The target, a GOLD domain-containing protein from an Ignavibacteriales bacterium: MKIFSIILMTTILSSCSVFDDDDITRPVPVDSVFVNNTSNLSADFTAKIYCGSYCWKNTYFEKSINGNNVFIKIFAVSDESSVCPAVCVEYQIPINITLPVSGSYTFHFWKSDTSSIDTTIILGM

The starting antibody Fv: VH: QVHLQQSGAELLRPGTSVKMSCKASGYNFEYDDIGWTKQRPGHGLEWIGDIFLWDDDINYNEKFKGKATLTADKSSSTAYMQFSSLTSEDSAIYYCARFNRKLDDAAGFDYWGQGTSVTVSS VL: DIILTQDELSNPVTSGESVSISCRSSKSLLFEDIFDLLNWFLQRPGQSPQLLIYLASNRFSGVSDRFSGSGSGTDFTLEISRVKAEDVGVYYCQQDLQYPLTFGGGTKLEIK

Modelled complex:
């Protein structure tokens, strides 16, 4: 059922199978979101991740749409076998979303299974 | 004011288990780790592991995997450490401390609890 | 595992004098060519450890300017000027570069 299926299959094949079987993928909480720009049917965001590991090999996001609700979840890929620093830094992830029709949309950036960072944007004025 | 309040001293028999607590106040509990250390008399400090509620990340020193279990309750701002299969070598003072992972902040174990003394007697 | 080695002080220190405490790491603690991930703690008798210095040279909030940290890579020093009775205790270095996090064996400071 997940719209994620469009992205998950491609990303898993390109990152995991090439180097080793020890890669771990997990969702990461979004701490805050900044709306950089809106143009036509597109919204451009910067999502802040409070504590990103220096060992992350890749980050990507998944999008799903239900009516005027857009759900966004960010994932990080790391090598389980890597020796990593205990410290972390803030990450800023650019996210651009283009929607098929004009309207008022609420974007839900995943923070946990019970919470999200929400922002409402009118696109296509 | 950041404060970490640990549970009281424990006197236990070998083969039993213990669960000690660390209640945090004065900061946002979800945005920093709680780390645990062991100190036996005549020995230095030994890192056991830490738990980070922001992303539910738990890291253990390999020496304590299977021995220690770290948990936390966000609603009460309390971290817990459970030790299983106690032996006399587990007799020590156990500290919790806030661990700041953010490189450009005050990094490391910046605020410590008062310690929980555990004595395992035969 | 990263091993941190601290030397013992050979003699008790006279109040008002300065003392240097060394810490040597088995692996460079320099991260991203900028940050030395080495911290210093004091544990006074009967008390919990308290943070003194982070990132090799930064004093933690509320720590006296009599404490200063220096060094980079594998060799680090904690300097204590005008030593006071309240400085008595065991000094530990500790690294954040990699898991498992490790502490030095400690350096006991005594005043005669």

The site spans the target's strand residues Arg26, Asp31 and Lys111 and loops carrying Pro29, Tyr50, Cys51, Tyr54 and Val83 through Glu90. Binder residues are marked heavy or light, others belong to the target, and numbering is sequential along each chain. All structures and binding changes are a model's predictions, not measurements.

## Heavy 31 and 57

Heavy Tyr31 hydrogen-bonds to Asp31, Lys111 and, through its own backbone, Tyr50; heavy Asp57 grazes Arg26. Would heavy tyrosine 31 to arginine with heavy aspartate 57 to glutamate make predicted binding weaker or stronger?

Probably neither: predicted binding is roughly equal, so the start remains the running best. Heavy Arg31 forms a salt bridge with Asp31, perhaps offsetting the lost hydrogen bonds.

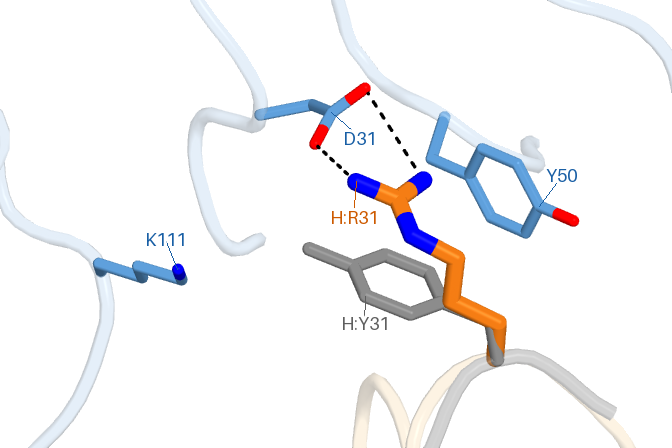
Heavy tyrosine 31 to arginine near Asp31, Tyr50 and Lys111, with the old side chain gray, the new orange and target residues blue. Only one of the repeated predictions is pictured each time, with dashes for its possible hydrogen bonds; only those that persist from model to model count as bonds in the text.

## Heavy 57 and 101

Heavy Arg101 rests on Cys51 and pairs backbones with Cys88. Does heavy arginine 101 to isoleucine, with heavy aspartate 57 to glutamate, compromise binding?

Yes, predicted binding suffers badly. The pose shifts, though the backbone pairing survives and heavy Glu57 forms a salt bridge with Arg26. Since that glutamate was tolerated before, suspicion falls on the branched isoleucine.

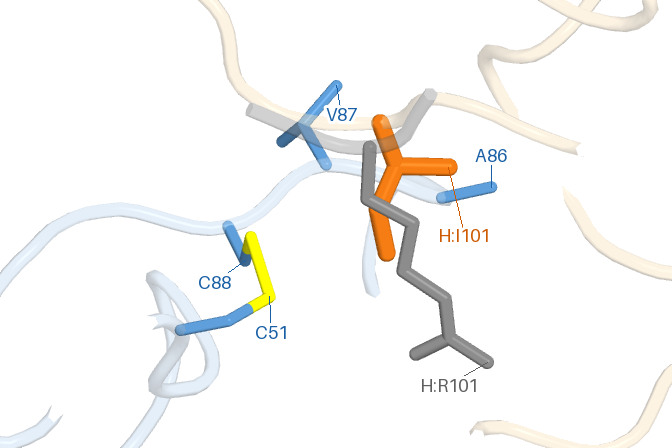
Heavy arginine 101 to isoleucine near Cys51 and Cys88.

## Heavy 31, 54 and 103

Heavy Trp54 touches Pro29, Ile49, Tyr50 and Cys51; heavy Leu103 touches Tyr54, Val87 and Val89. Would ordering heavy tyrosine 31 to lysine, tryptophan 54 to tyrosine and leucine 103 to isoleucine be expected to give you a better binder?

No, an equivalent one is expected, and the running best stays. Heavy Lys31 pairs with Asp31's charge, heavy Tyr54 bonds to Asp31's backbone, and heavy Ile103 keeps Tyr54 and Val87. Each seems to preserve its position's role.

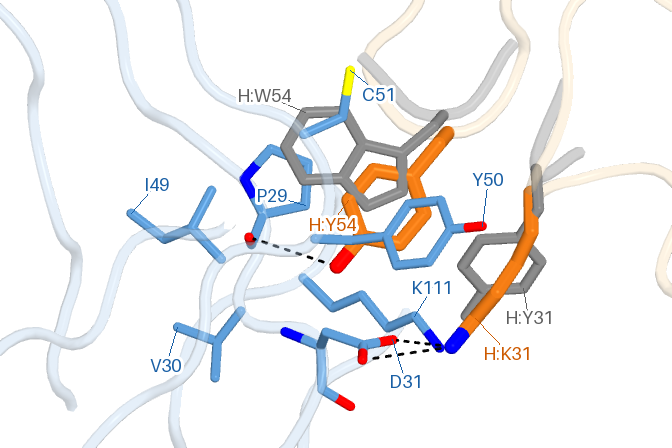
Heavy tryptophan 54 to tyrosine and tyrosine 31 to lysine near Pro29, Asp31 and Tyr50.

## Heavy 52, 54 and 103

Heavy Phe52 lies against Tyr50 and Cys51, a patch shared with heavy Trp54. Do heavy phenylalanine 52 to glutamate, tryptophan 54 to arginine and leucine 103 to threonine disrupt association?

Yes, predicted association is severely disrupted, and no reliable pose emerges. Making three hydrophobic contacts polar or charged probably removes too much packing.

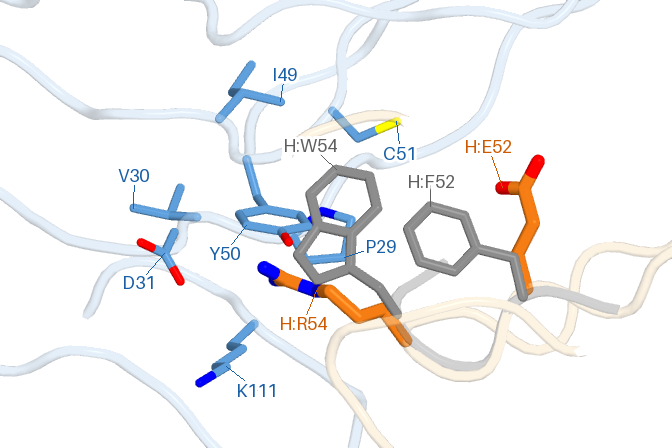
Heavy tryptophan 54 to arginine and phenylalanine 52 to glutamate, overlaid on the earlier pose near Pro29, Tyr50 and Cys51.

## Heavy 54 and 99, light 97

Heavy Phe99 skims Ala86, and light Leu97 skims Cys84 through Ala86. Do heavy tryptophan 54 to tyrosine, heavy phenylalanine 99 to methionine and light leucine 97 to methionine weaken or strengthen predicted binding?

Neither; predicted binding is steady, and none is kept. Both methionines stay peripheral, while heavy Tyr54 still covers Pro29 and Tyr50, suggesting the smaller ring suffices.

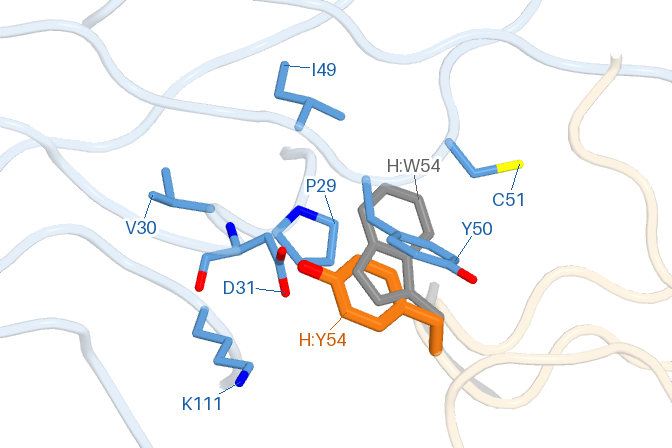
Heavy tryptophan 54 to tyrosine near Pro29, Asp31 and Tyr50.

## Heavy 102, light 96

Heavy Lys102 bonds to Tyr50's backbone and touches Tyr50 and Cys88; light Asp96 pairs backbones with Ala86. Would heavy lysine 102 to arginine with light aspartate 96 to isoleucine disrupt binding?

No, they enhance predicted binding, and this becomes the running best. Heavy Arg102 keeps lysine's contacts and adds Val89 and Glu90. Light Ile96 trades the backbone bond for contact with Val87. Shedding a charge beside this hydrophobic loop may help, but either mutation could be responsible.

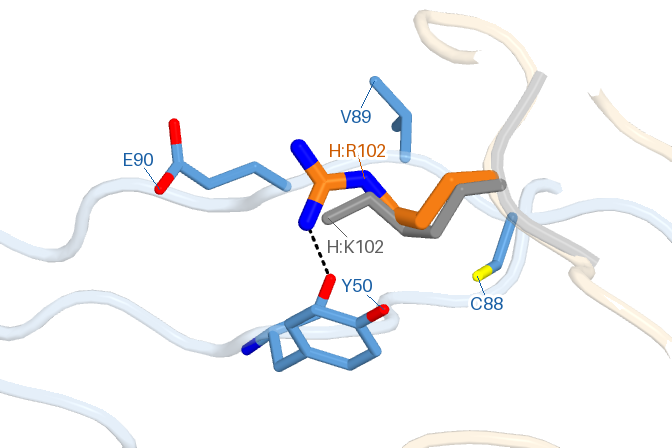
Heavy lysine 102 to arginine near Tyr50, Cys88, Val89 and Glu90.

## Heavy 102, light 99

Heavy Arg102 now spans Tyr50 to Glu90, and light Tyr99 rests on Ala86. Would heavy arginine 102 to methionine with light tyrosine 99 to leucine leave modelled binding weaker or stronger?

Most likely about equal, so the running best stands. Light Leu99 lets go, while heavy Met102 still touches Tyr50 and Val89, hinting that length matters more there than charge.

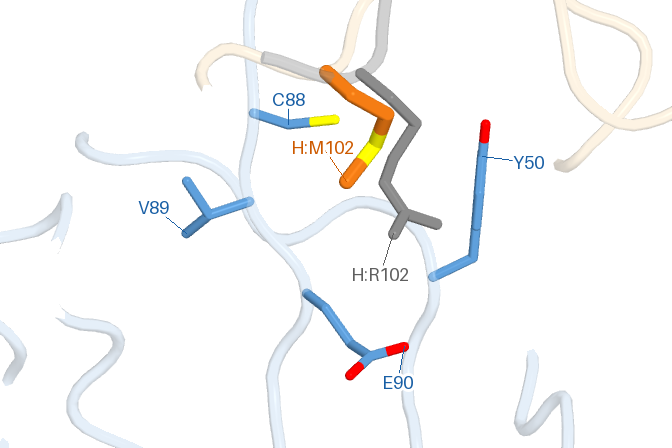
Heavy arginine 102 to methionine near Tyr50 and Val89.

## Heavy 52 and 104, light 97

Heavy Phe52 sits on Cys51; heavy Asp104 brushes Glu90, and light Leu97 brushes Pro85 and Ala86. Do heavy phenylalanine 52 to tyrosine, heavy aspartate 104 to phenylalanine and light leucine 97 to lysine compromise binding?

Yes, predicted binding is compromised. Heavy Phe104 gains Phe4 and Val89, and light Lys97 pairs backbones with Ala86, but heavy Tyr52 nearly leaves Cys51 and heavy Tyr31 loses its hydrogen bonds. Those losses may outweigh the gains.

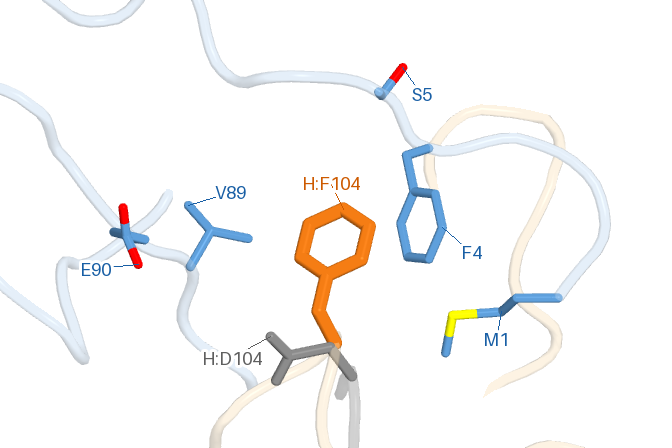
Heavy aspartate 104 to phenylalanine near Phe4, Val89 and Glu90.

## Heavy 31 and 103

Heavy Tyr31 bonds to Asp31 and Tyr50; heavy Leu103 touches Tyr54 and Val87 and pairs backbones with Cys88. Would ordering heavy tyrosine 31 to arginine with leucine 103 to isoleucine be expected to give you a better binder?

No, the prediction is an equivalent binder, and neither is kept. The salt bridge to Asp31 reappears, and heavy Ile103 reproduces leucine's contacts, probably because its size and chemistry match.

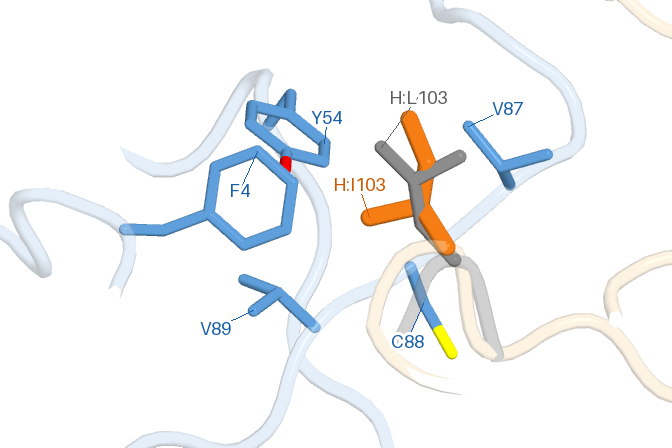
Heavy leucine 103 to isoleucine near Tyr54, Val87 and Cys88.

## Heavy 54, light 97

Heavy Trp54 still covers Pro29 and Ile49 through Cys51, with light Leu97 at the rim. Do heavy tryptophan 54 to tyrosine and light leucine 97 to methionine disrupt association?

No, modelled association is unaffected, leaving the running best in place. Heavy Tyr54 bonds to the backbones of Pro29, Tyr50 and Cys51, possibly compensating for its smaller ring.

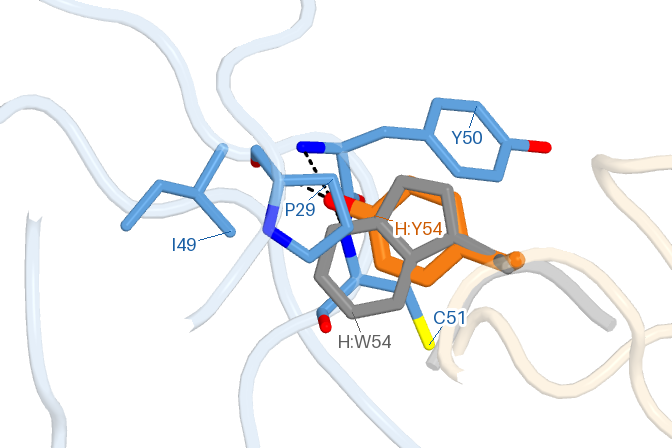
Heavy tryptophan 54 to tyrosine near Pro29, Tyr50 and Cys51.

## Heavy 52, 101 and 103

Heavy Phe52 and heavy Arg101 share Cys51; heavy Arg101 and heavy Leu103 both bond to Cys88's backbone. Do heavy phenylalanine 52 to isoleucine, arginine 101 to leucine and leucine 103 to methionine weaken or strengthen predicted binding?

They weaken predicted binding sharply, leaving no dependable pose. All three replacements are hydrophobic, so this region apparently needs more than greasiness, though blame cannot be apportioned.

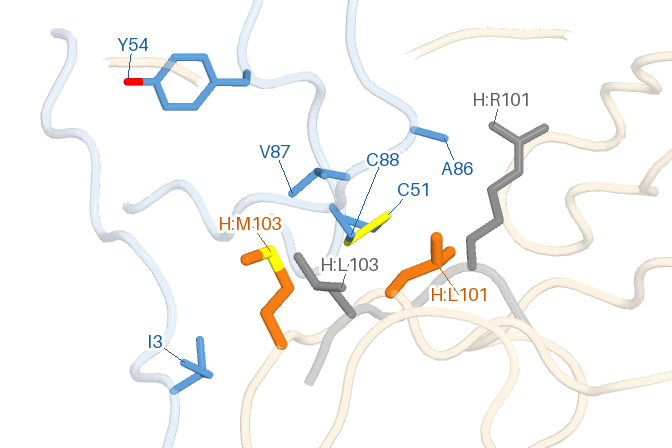
Heavy arginine 101 to leucine and leucine 103 to methionine near Cys51, Tyr54, Val87 and Cys88.

## Heavy 55 and 104, light 97

Heavy Asp55 forms a salt bridge with Arg26; heavy Asp104 and light Leu97 are marginal contacts. Would heavy aspartate 55 to arginine, heavy aspartate 104 to serine and light leucine 97 to methionine disrupt binding?

No, predicted binding looks undisturbed, and the running best stays. Heavy Arg55 puts like charges together yet makes a backbone hydrogen bond with Arg26. The salt bridge seems dispensable.

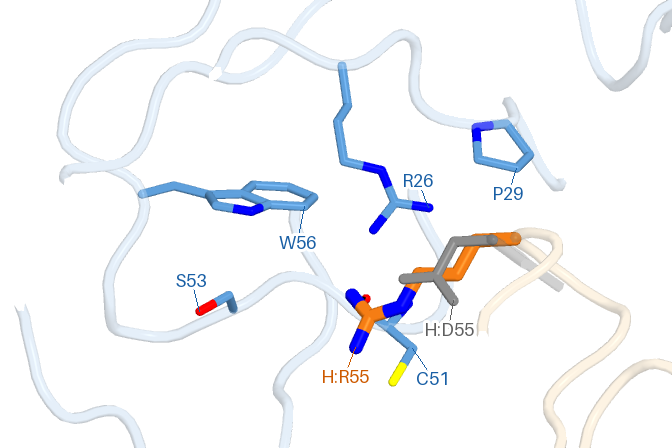
Heavy aspartate 55 to arginine near Arg26 and Pro29.

## Heavy 102, light 101

Heavy Arg102 reaches Cys88 through Glu90, while light Leu101 grazes Ala86. Would heavy arginine 102 to lysine with light leucine 101 to phenylalanine make predicted binding weaker or stronger?

Probably neither; the prediction is about the same, so both are dropped. Heavy Lys102 holds Tyr50 and Val89, and light Phe101 stays marginal. This casts doubt on arginine as the source of the earlier gain.

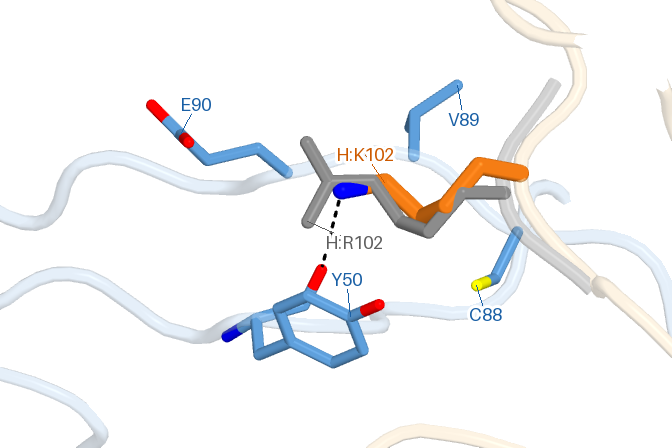
Heavy arginine 102 to lysine near Tyr50, Val89 and Glu90.

## Heavy 31 and 99

Heavy Tyr31 engages Asp31 and Tyr50; heavy Phe99 now rests on Ala86. Do heavy tyrosine 31 to arginine and phenylalanine 99 to tyrosine compromise binding?

No, predicted binding is intact but no better, so neither is kept. Heavy Arg31 again pairs with Asp31, and heavy Tyr99 bonds to Ala86's backbone, apparently even trades.

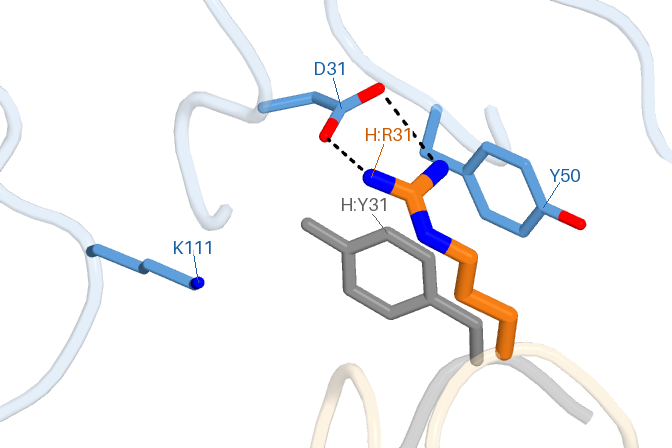
Heavy tyrosine 31 to arginine near Asp31 and Tyr50.

## Heavy 31, 99 and 104

Heavy Tyr31, Phe99 and Asp104 face Asp31, Ala86 and Glu90, respectively. Would ordering heavy tyrosine 31 to tryptophan, phenylalanine 99 to valine and aspartate 104 to threonine be expected to give you a better binder?

No, a far worse one is predicted. Heavy Trp31 keeps Tyr50 but loses Asp31, the other two make no lasting contact, and heavy Leu103 leaves Tyr54. Losing Asp31, which every tolerated substitute engaged, may contribute.

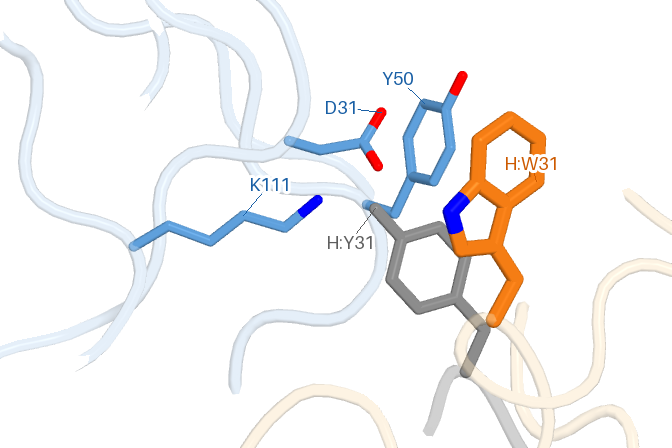
Heavy tyrosine 31 to tryptophan near Asp31 and Tyr50.

## Heavy 30 and 57, light 97

Heavy Glu30 and heavy Asp57 have no stable contacts; light Leu97 skims Pro85 and Ala86. Do heavy glutamate 30 to threonine, heavy aspartate 57 to glutamate and light leucine 97 to tyrosine disrupt association?

No, predicted association is promoted, giving a new running best. Light Tyr97 reaches Val83, heavy Glu57 grazes Arg26, and heavy Thr30 stays clear. The larger ring plausibly extends hydrophobic packing, but its effect is not isolated.

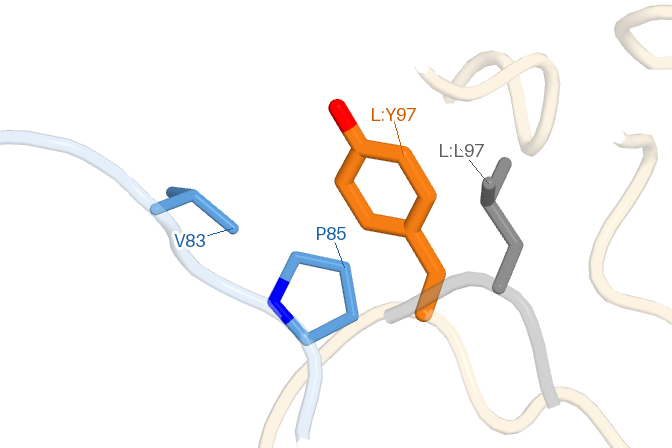
Light leucine 97 to tyrosine near Val83 and Pro85.

## What the target wants

The overall best carries heavy Thr30, Glu57 and Arg102 with light Ile96 and Tyr97: VH: QVHLQQSGAELLRPGTSVKMSCKASGYNFTYDDIGWTKQRPGHGLEWIGDIFLWDDEINYNEKFKGKATLTADKSSSTAYMQFSSLTSEDSAIYYCARFNRRLDDAAGFDYWGQGTSVTVSS VL: DIILTQDELSNPVTSGESVSISCRSSKSLLFEDIFDLLNWFLQRPGQSPQLLIYLASNRFSGVSDRFSGSGSGTDFTLEISRVKAEDVGVYYCQQIYQYPLTFGGGTKLEIK

It is predicted to bind better than the start, with moderate confidence in its interface.

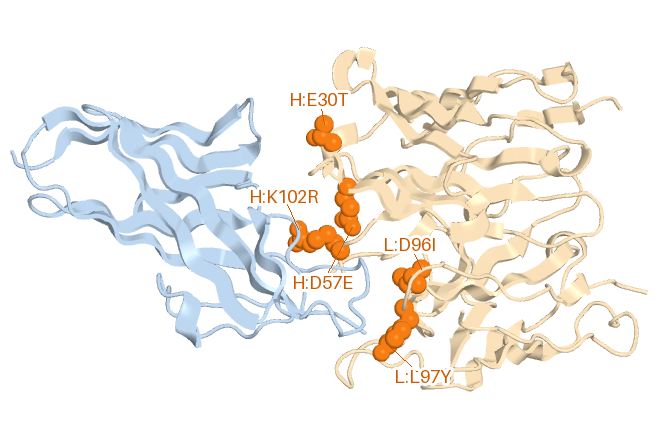
The final complex, target pale blue and binder pale orange, with changed side chains as orange spheres.

The predictions favor keeping heavy Phe52 and heavy Arg101 against Cys51, with leucine or isoleucine at heavy 103 against Tyr54 and Val87. The backbones of heavy 101 and 103 both bond to Cys88. Heavy 31 suits a partner for Asp31 (tyrosine, arginine or lysine), heavy 54 an aromatic ring, and heavy 102 a long side chain over Tyr50.

Light Phe31 and light Leu37, never varied, cover the hydrophobic Pro85 and Val87. Both improvements included a light-chain mutation beside that loop, isoleucine at 96 or tyrosine at 97, although light Ile96's contact does not persist.

The predictions disfavor replacing heavy Phe52 or heavy Arg101, losing the bond to Asp31, and making several hydrophobic contacts polar at once, though each warning comes from combined mutations. Adding salt bridges brought no predicted gain.